The target is a dinitrogenase iron-molybdenum cofactor biosynthesis protein from unclassified Bacillota, possibly a single domain of it.

Target sequence: MKIAVASMQEEVSQHFGHCEKFKVFTIVDNAVTSVEEIINPAQHSHGQLPAMLMQYGVNIVIAGGIGTGAKQLLQKADILVYSGVNGNVEEAVHLYLSGKLVDANTDCGHHHGDDHNHGQHNGHHH

Starting minibinder: RSAREILREAQNIVRELKRGASPEEYEGIAEFAIMWVIQEARRNGISERELRRLLRDARRFLRRVLQ

This is the structural model for those sequences.
Amino acid sequence: MKIAVASMQEEVSQHFGHCEKFKVFTIVDNAVTSVEEIINPAQHSHGQLPAMLMQYGVNIVIAGGIGTGAKQLLQKADILVYSGVNGNVEEAVHLYLSGKLVDANTDCGHHHGDDHNHGQHNGHHH
Amino acid sequence: RSAREILREAQNIVRELKRGASPEEYEGIAEFAIMWVIQEARRNGISERELRRLLRDARRFLRRVLQ
């Protein structure tokens, strides 16, 4: 399984399309086995990043923010999207692996914040 | 899924994406559609010869609808 994190230095980027790079984590048996960096070229058309991540075999994308068009493309490729994520890249991946990463896809509204635990593929751990 | 079914679904995806897109987004939609077709063809064991034909048909469709 591969998790791509839209990254600015060591932090989750608030802009999927304008991040510095994608850090791609390979997961085997719920553990990180390798990390690769894919530099985001300075100029992209709308669909180039989702197409690139598809070619790389990415299953999950983590970003702070993502445009509706890019999200639709990733979803058509069966890539799960976690948006509204902040903080350190490696901590975000750890939160995902422990089933604690919150997807902004919830309609919690603004008065609940964004620290709800939500995972789609958890469960083997218990 | 057959090559014909893959092409049909790719066409539906492109039409849906076009409705929400401006013309400067068309190149990216086309690149996505081509990669999506390649990925689906590999998942379904489509031969390399049939994949080349599928991509030719997909590119022809993309030129027609994303001009």

All structures and changes in binding described here are computed predictions, not measurements.

The first variant makes two changes in the binder's second helix, Glu25His and Phe32Val. In the starting design, which serves as the current lead, Glu25 hydrogen-bonds to the target's His46, and Phe32 sits against the target's Pro50, Met54, Leu73, Lys76 and Ala77. Predicted binding is reduced, and the variant cannot be placed reliably. Valine may be too small for that largely nonpolar patch, though either change could be responsible.

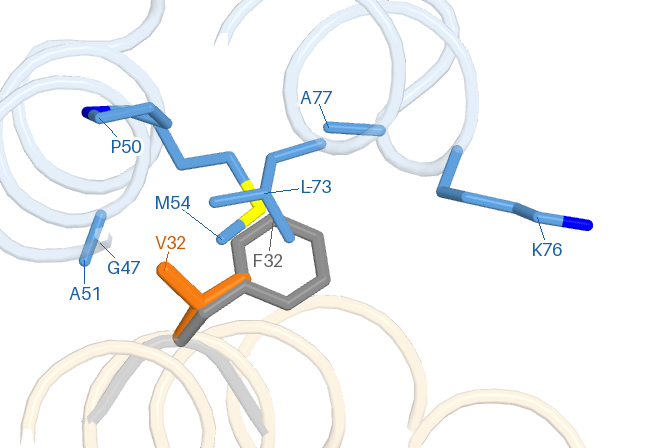
Phe32Val, overlaid on the earlier pose near the target's Pro50, Met54 and Leu73, with the old side chain gray, the new one orange and target residues blue. In every panel, a dashed line is a polar contact in that particular model; the text counts only contacts that most of the models share.

Gly28Arg and Gln39Met alter two hydrogen-bonding positions in the second helix: the Gly28 backbone bonds to the target's Ser45, and Gln39 to the target's Met54 backbone. Predicted binding is about the same, so neither change is kept. Arg28 lies along the target's His46, Gly47, Gly69 and Leu73, while Met39 only grazes Met54. The added surface may roughly offset the lost hydrogen bonds.

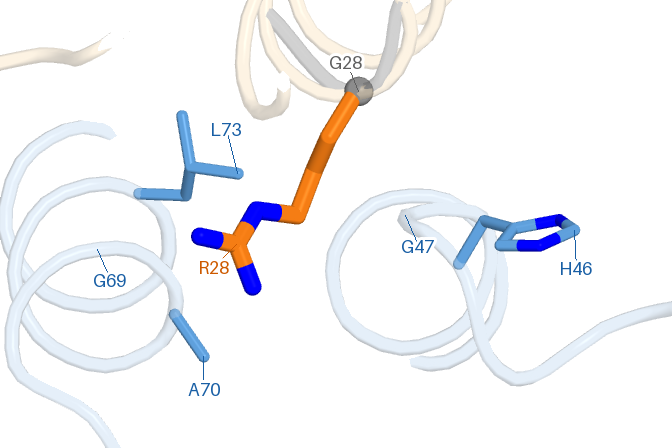
Gly28Arg near the target's His46, Gly47, Gly69 and Leu73, with the old binder overlaid on the new pose.

Phe32Leu replaces the ring beside the target's Met54 and Leu73, and Gln39Lys replaces the amide that bonds to the Met54 backbone. The pair is predicted to impair binding, and no dependable pose emerges. Leucine is hydrophobic but lacks the ring's broad face, while lysine brings a charge near a nonpolar side chain. Either could contribute.

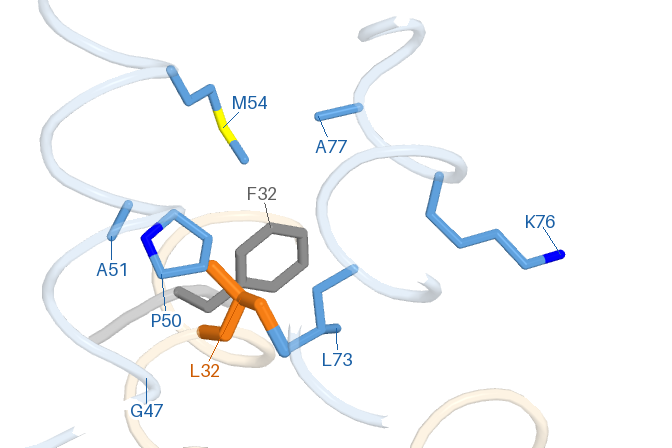
Phe32Leu beside the target's Pro50, Met54, Leu73 and Ala77.

Next come Leu17Ile, in the first helix, and Gln39Leu. Leu17 rests on the target's Leu73, and Gln39 has its hydrogen bond to the target's Met54. Predicted binding is improved, and this variant becomes the current lead.

Ile17 touches the target's Gln72 as well as Leu73, and Leu39 packs against Met54, although the bond from the binder's Gly28 to the target's Ser45 disappears. Better nonpolar packing plausibly outweighs the lost polar contacts, but the gain cannot be assigned to either change alone.

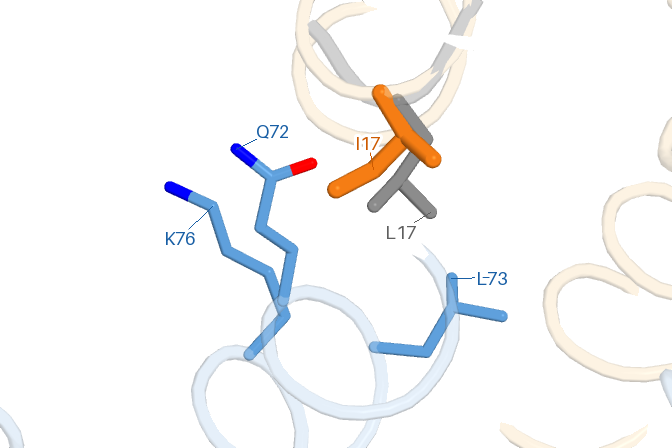
Leu17Ile near the target's Gln72, Leu73 and Lys76, with the old binder overlaid on the new pose.

Glu25Ala and Phe32Ala each trim a side chain to a methyl group. In the current lead, Glu25 only skims the target's Gly69, whereas Phe32 contacts the target's Pro50, Ala51, Met54, Leu73, Lys76 and Ala77. Together they are predicted to impair binding, leaving the pose uncertain. Removing the ring is the likelier cause, because it has far more contact to lose.

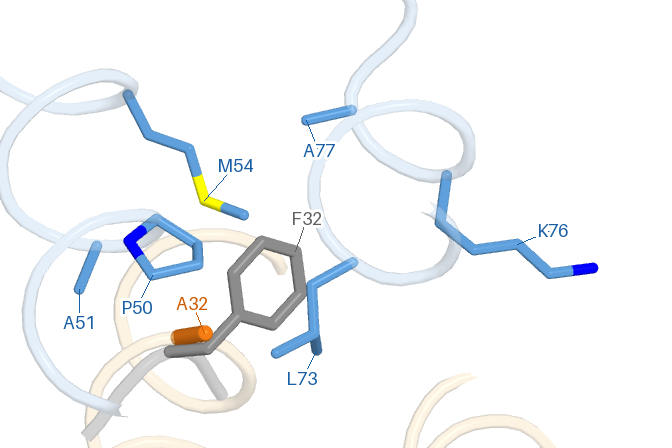
Phe32Ala facing the target's Pro50, Ala51, Met54 and Leu73.

Farther along the second helix, Met35Leu is paired with Arg43Phe. Met35 lies against the target's Met54 and Gln55. Arg43, which formed a salt bridge with the target's Asp78 in the starting design, has no stable partner in the current lead. Predicted binding is sharply reduced, with no trustworthy placement of the binder. This variant alone cannot show how the loss divides between the two changes.

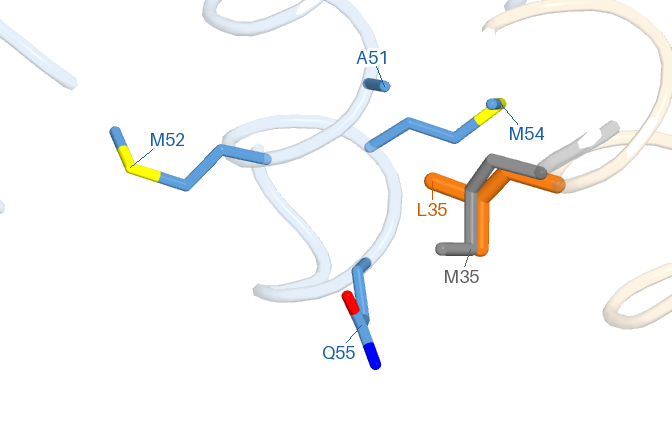
Met35Leu near the target's Ala51, Met52, Met54 and Gln55.

Met35Leu is then made by itself, at the same contact with the target's Met54 and Gln55. It is predicted to impair binding, and the pose is again unresolved. Methionine's flexible, unbranched chain probably follows this surface better than leucine's forked one. The loss is smaller than with the pair, suggesting that Phe43 carries a cost of its own.

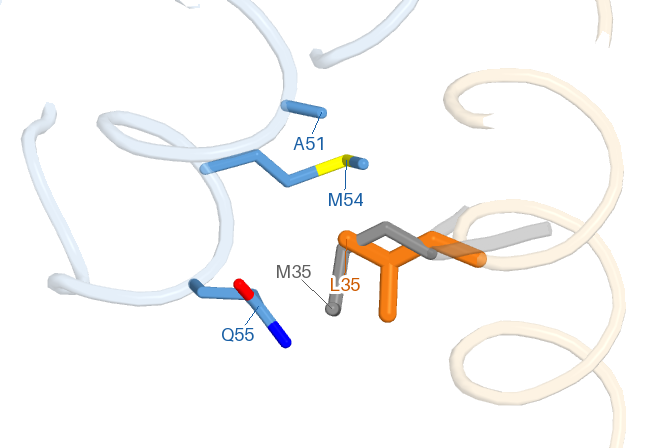
Met35Leu beside the target's Ala51, Met54 and Gln55.

Arg43Lys exchanges one positive side chain for another at a position with no lasting target contact. Predicted binding is essentially unchanged, and the current lead stays. Lys43 finds no partner either, as might be expected of a similar residue lying off the interface.

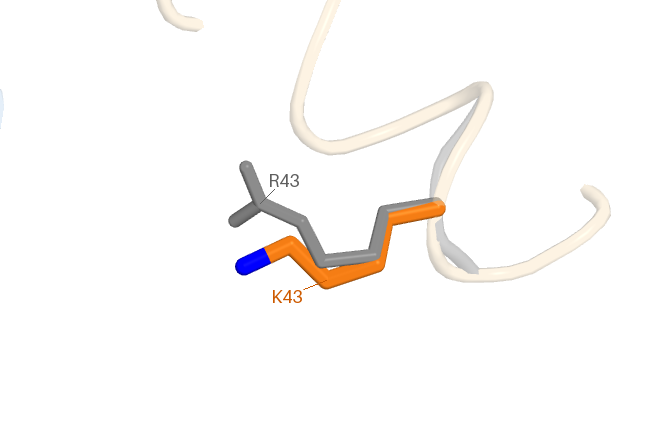
Arg43Lys, with the old binder overlaid on the new pose and no target residue close enough to draw.

In the first helix, Glu16Asp shortens the acidic side chain that forms a salt bridge with the target's Lys76. This leaves predicted binding much as it was, and the change is not adopted. Asp16 keeps the salt bridge, presumably because the flexible lysine can meet a carboxylate at either length.

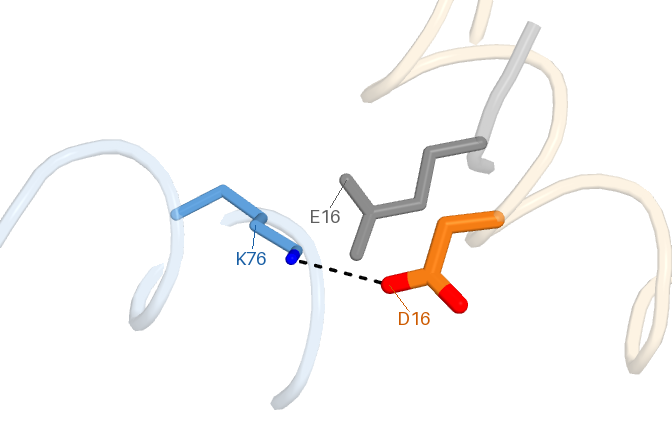
Glu16Asp and the target's Lys76.

Met35Gln and Trp36Tyr change neighbors in the second helix. Both original residues touch the target's Met54, and Met35 also reaches the target's Gln55. Predicted binding is reduced. Gln35 and Tyr36 keep the same partners, so the contacts alone do not explain the loss. A more polar chain and a smaller ring may simply bury the target's methionine less well.

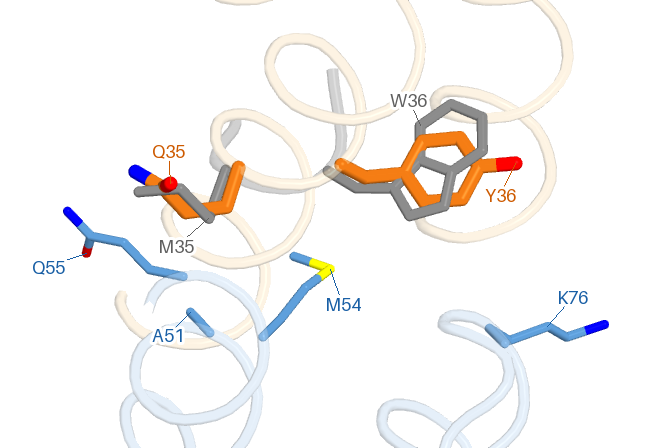
Met35Gln and Trp36Tyr near the target's Ala51, Met54, Gln55 and Lys76.

The next variant combines Glu31Tyr with Phe32Arg. Glu31 packs against and hydrogen-bonds to the target's Gln48, while Phe32 covers the patch around the target's Met54 and Leu73. The combination is predicted to impair binding severely, and no convincing pose is found. Arginine would put a positive charge on a nonpolar surface close to the target's Lys76, though the bulk of Tyr31 may also matter.

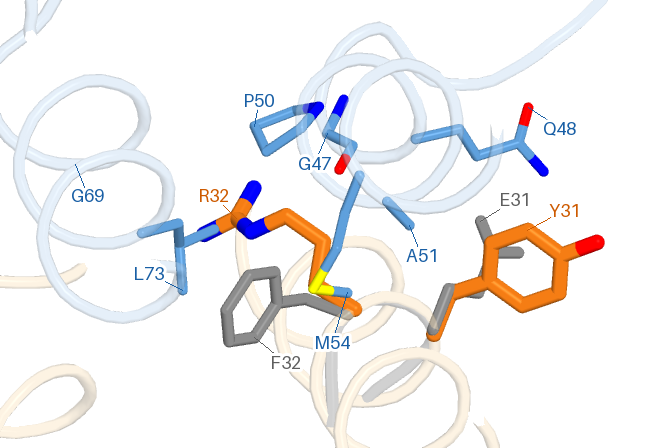
Phe32Arg and Glu31Tyr, overlaid on the earlier pose near the target's Gln48, Pro50, Met54 and Leu73.

Gly28Asn and Glu31Arg lie a helical turn apart. Gly28 lightly brushes the target's Ser45, Gly47 and Gln48, and Glu31 bonds to that same Gln48. Predicted binding is reduced, and the binder's position becomes uncertain. Both changes add bulk near Gln48, but crowding is only a tentative explanation, since an earlier variant accommodates arginine at position 28.

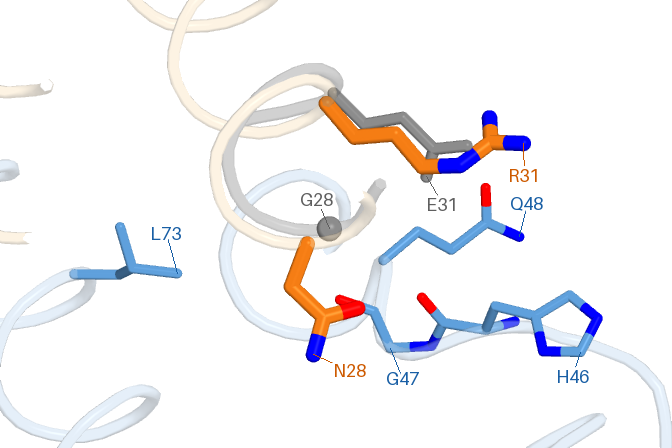
Gly28Asn and Glu31Arg near the target's His46, Gly47, Gln48 and Leu73.

Phe32Ile changes only the residue lying among the target's Pro50, Ala51, Met54, Leu73, Lys76 and Ala77. Predicted binding is greatly reduced, and the complex has no reliable pose. With no second change involved, this shows that hydrophobicity alone is insufficient in the model. The size and flat shape of phenylalanine appear to matter, which fits the losses in the variants carrying valine, leucine, alanine or arginine here.

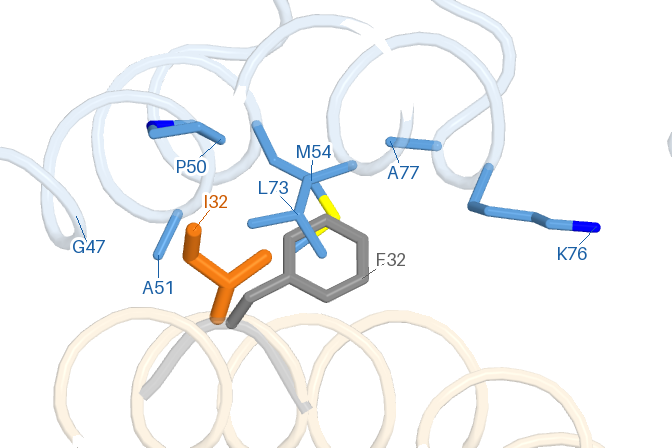
Phe32Ile, overlaid on the earlier pose near the target's Pro50, Met54, Leu73 and Ala77.

Gly28Asp adds an acid where the binder passes the target's Ser45, Gly47 and Gln48, and Arg43Tyr replaces a residue with no regular contact. This variant is predicted to impair binding strongly and cannot be positioned with confidence. A short, charged side chain may be hard to bury at position 28. However, this is also another large loss involving an aromatic residue at 43, so the cause remains open.

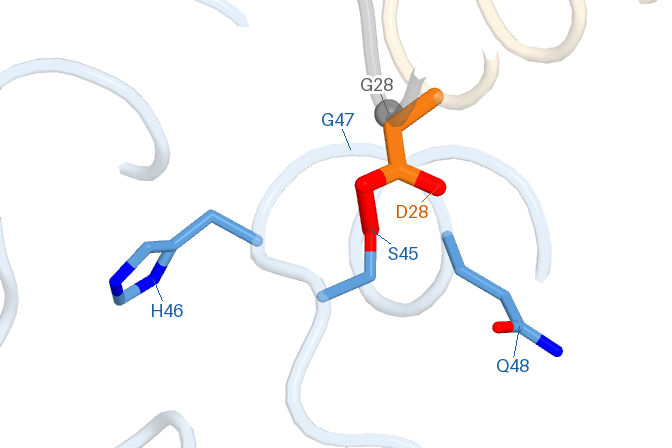
Gly28Asp beside the target's Ser45, His46, Gly47 and Gln48.

Ile13Lys and Glu25Met make one change in each of the first two helices. Ile13 leans on the target's Lys76, and Glu25 makes only glancing contact with the target's Gly69. The pair is predicted to improve binding, and both changes enter the current lead.

Lys13 hydrogen-bonds to the backbone of the target's Lys76, and Met25 settles onto Gly69. Glycine leaves its backbone exposed, offering a surface that a long, nonpolar side chain can cover. Either new contact could account for the gain.

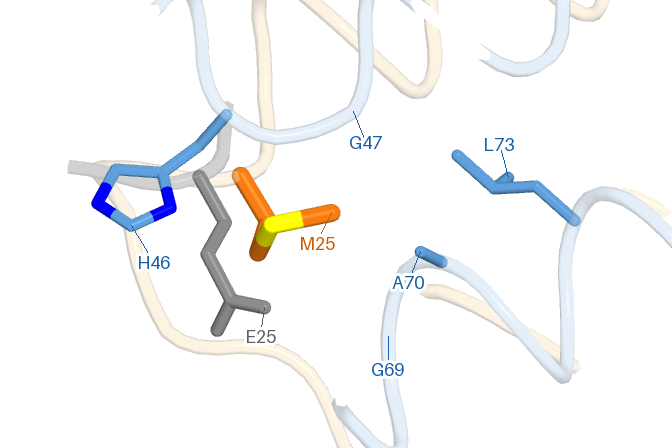
Glu25Met near the target's His46, Gly47, Gly69 and Leu73.

Met25Asn puts a short amide in place of the methionine resting on the target's Gly69. Predicted binding is heavily reduced, and a well-defined pose is lost. Asparagine probably lacks both the reach and the nonpolar surface to cover this spot. Polarity is unlikely to be the whole reason, because earlier leads hold their pose with the longer glutamate here.

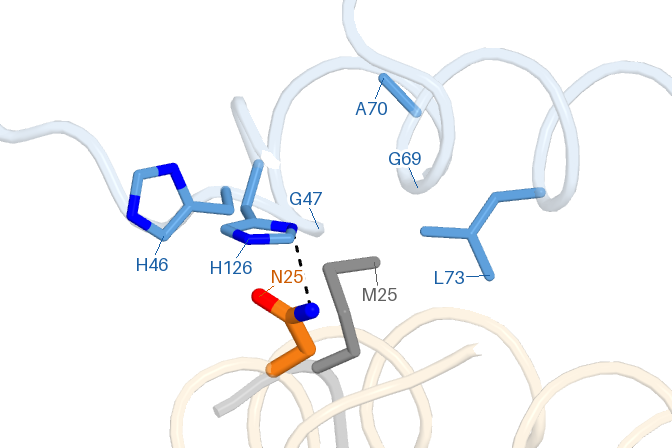
Met25Asn near the target's His46, Gly47, Gly69 and Leu73.

Glu31Ala removes the side chain that packs against and hydrogen-bonds to the target's Gln48. This single change is predicted to improve binding greatly, and the variant takes over as the current lead.

Ala31 only brushes the target's Gln48 and Ala51, but the binder's Glu27, a turn away, gains a hydrogen bond to the target's Ser45 and also engages Gln48. The small, helix-favoring alanine may let the helix sit more snugly while sparing the cost of partly burying a charge. A residue can thus make a hydrogen bond and still be a poor fit for its position.

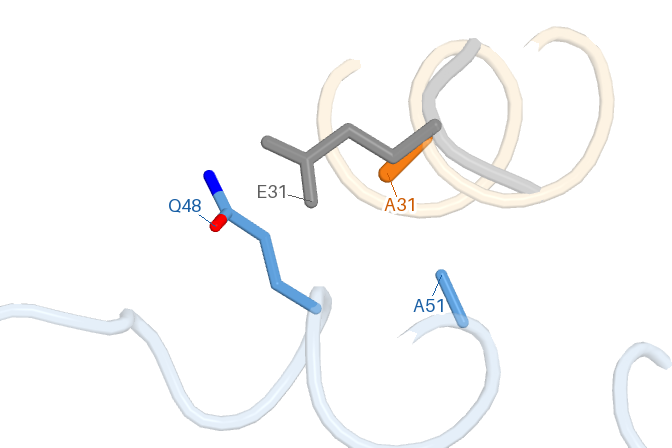
Glu31Ala beside the target's Gln48 and Ala51.

Arg1Met alters the binder's N-terminus, which has no steady contact with the target, and Glu27Asp shortens the side chain that bonds to the target's Ser45 and Gln48. Predicted binding is practically unchanged, so the current lead is retained. Met1 also stays clear of the target, while Asp27 loses the hydrogen bonds and just grazes Gln48. Those bonds therefore seem dispensable, and are unlikely to be the main source of the gain from Glu31Ala.

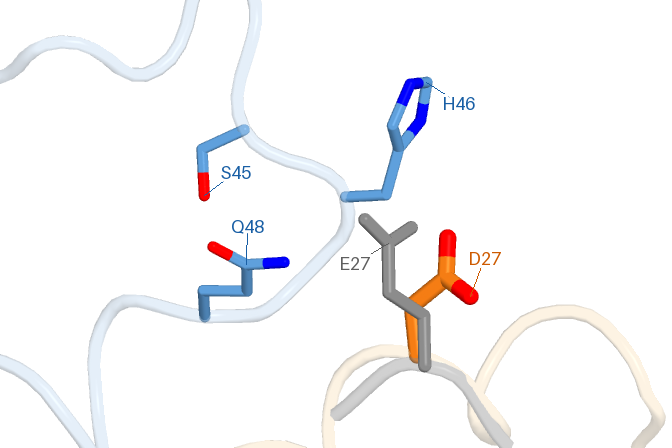
Glu27Asp near the target's Ser45, His46 and Gln48.

The best design overall carries Ile13Lys, Leu17Ile, Glu25Met, Glu31Ala and Gln39Leu. Its predicted binding is greatly improved over the start, and its interface is modelled with confidence.

Final sequence: RSAREILREAQNKVREIKRGASPEMYEGIAAFAIMWVILEARRNGISERELRRLLRDARRFLRRVLQ

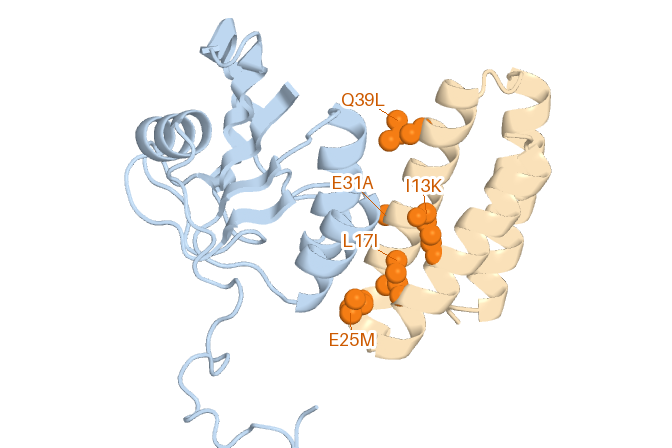
The whole final complex, with the target pale blue, the binder pale orange and side chains that differ from the start as orange spheres.

The predictions favor a binder that covers the target's Met54 and Leu73 with well-fitted nonpolar side chains. Phe32 is central, touching both of these along with the target's Lys76 and Ala77. The flexible Met35, the large Trp36 and Leu39 surround Met54, while Ile17 meets Leu73 and Lys76. At position 25, the long, nonpolar methionine is favored over the target's Gly69, and at 31 a small alanine is favored beside the target's Gln48.

The polar positions examined at the rim appear more forgiving. Either acid at binder position 16 pairs with the target's Lys76, and the hydrogen bonds of Glu27 can be lost at little predicted cost. Lys13 arrives with an improvement, but its backbone bond is not among the final contacts, so its value is uncertain.

The clearest things to avoid are replacing Phe32 with an aliphatic residue, leucine at 35, asparagine at 25 and glutamate at 31. With less certainty, because they appear only in paired changes, the predictions also disfavor asparagine or aspartate at 28, bulky residues at 31 and aromatic residues at 43.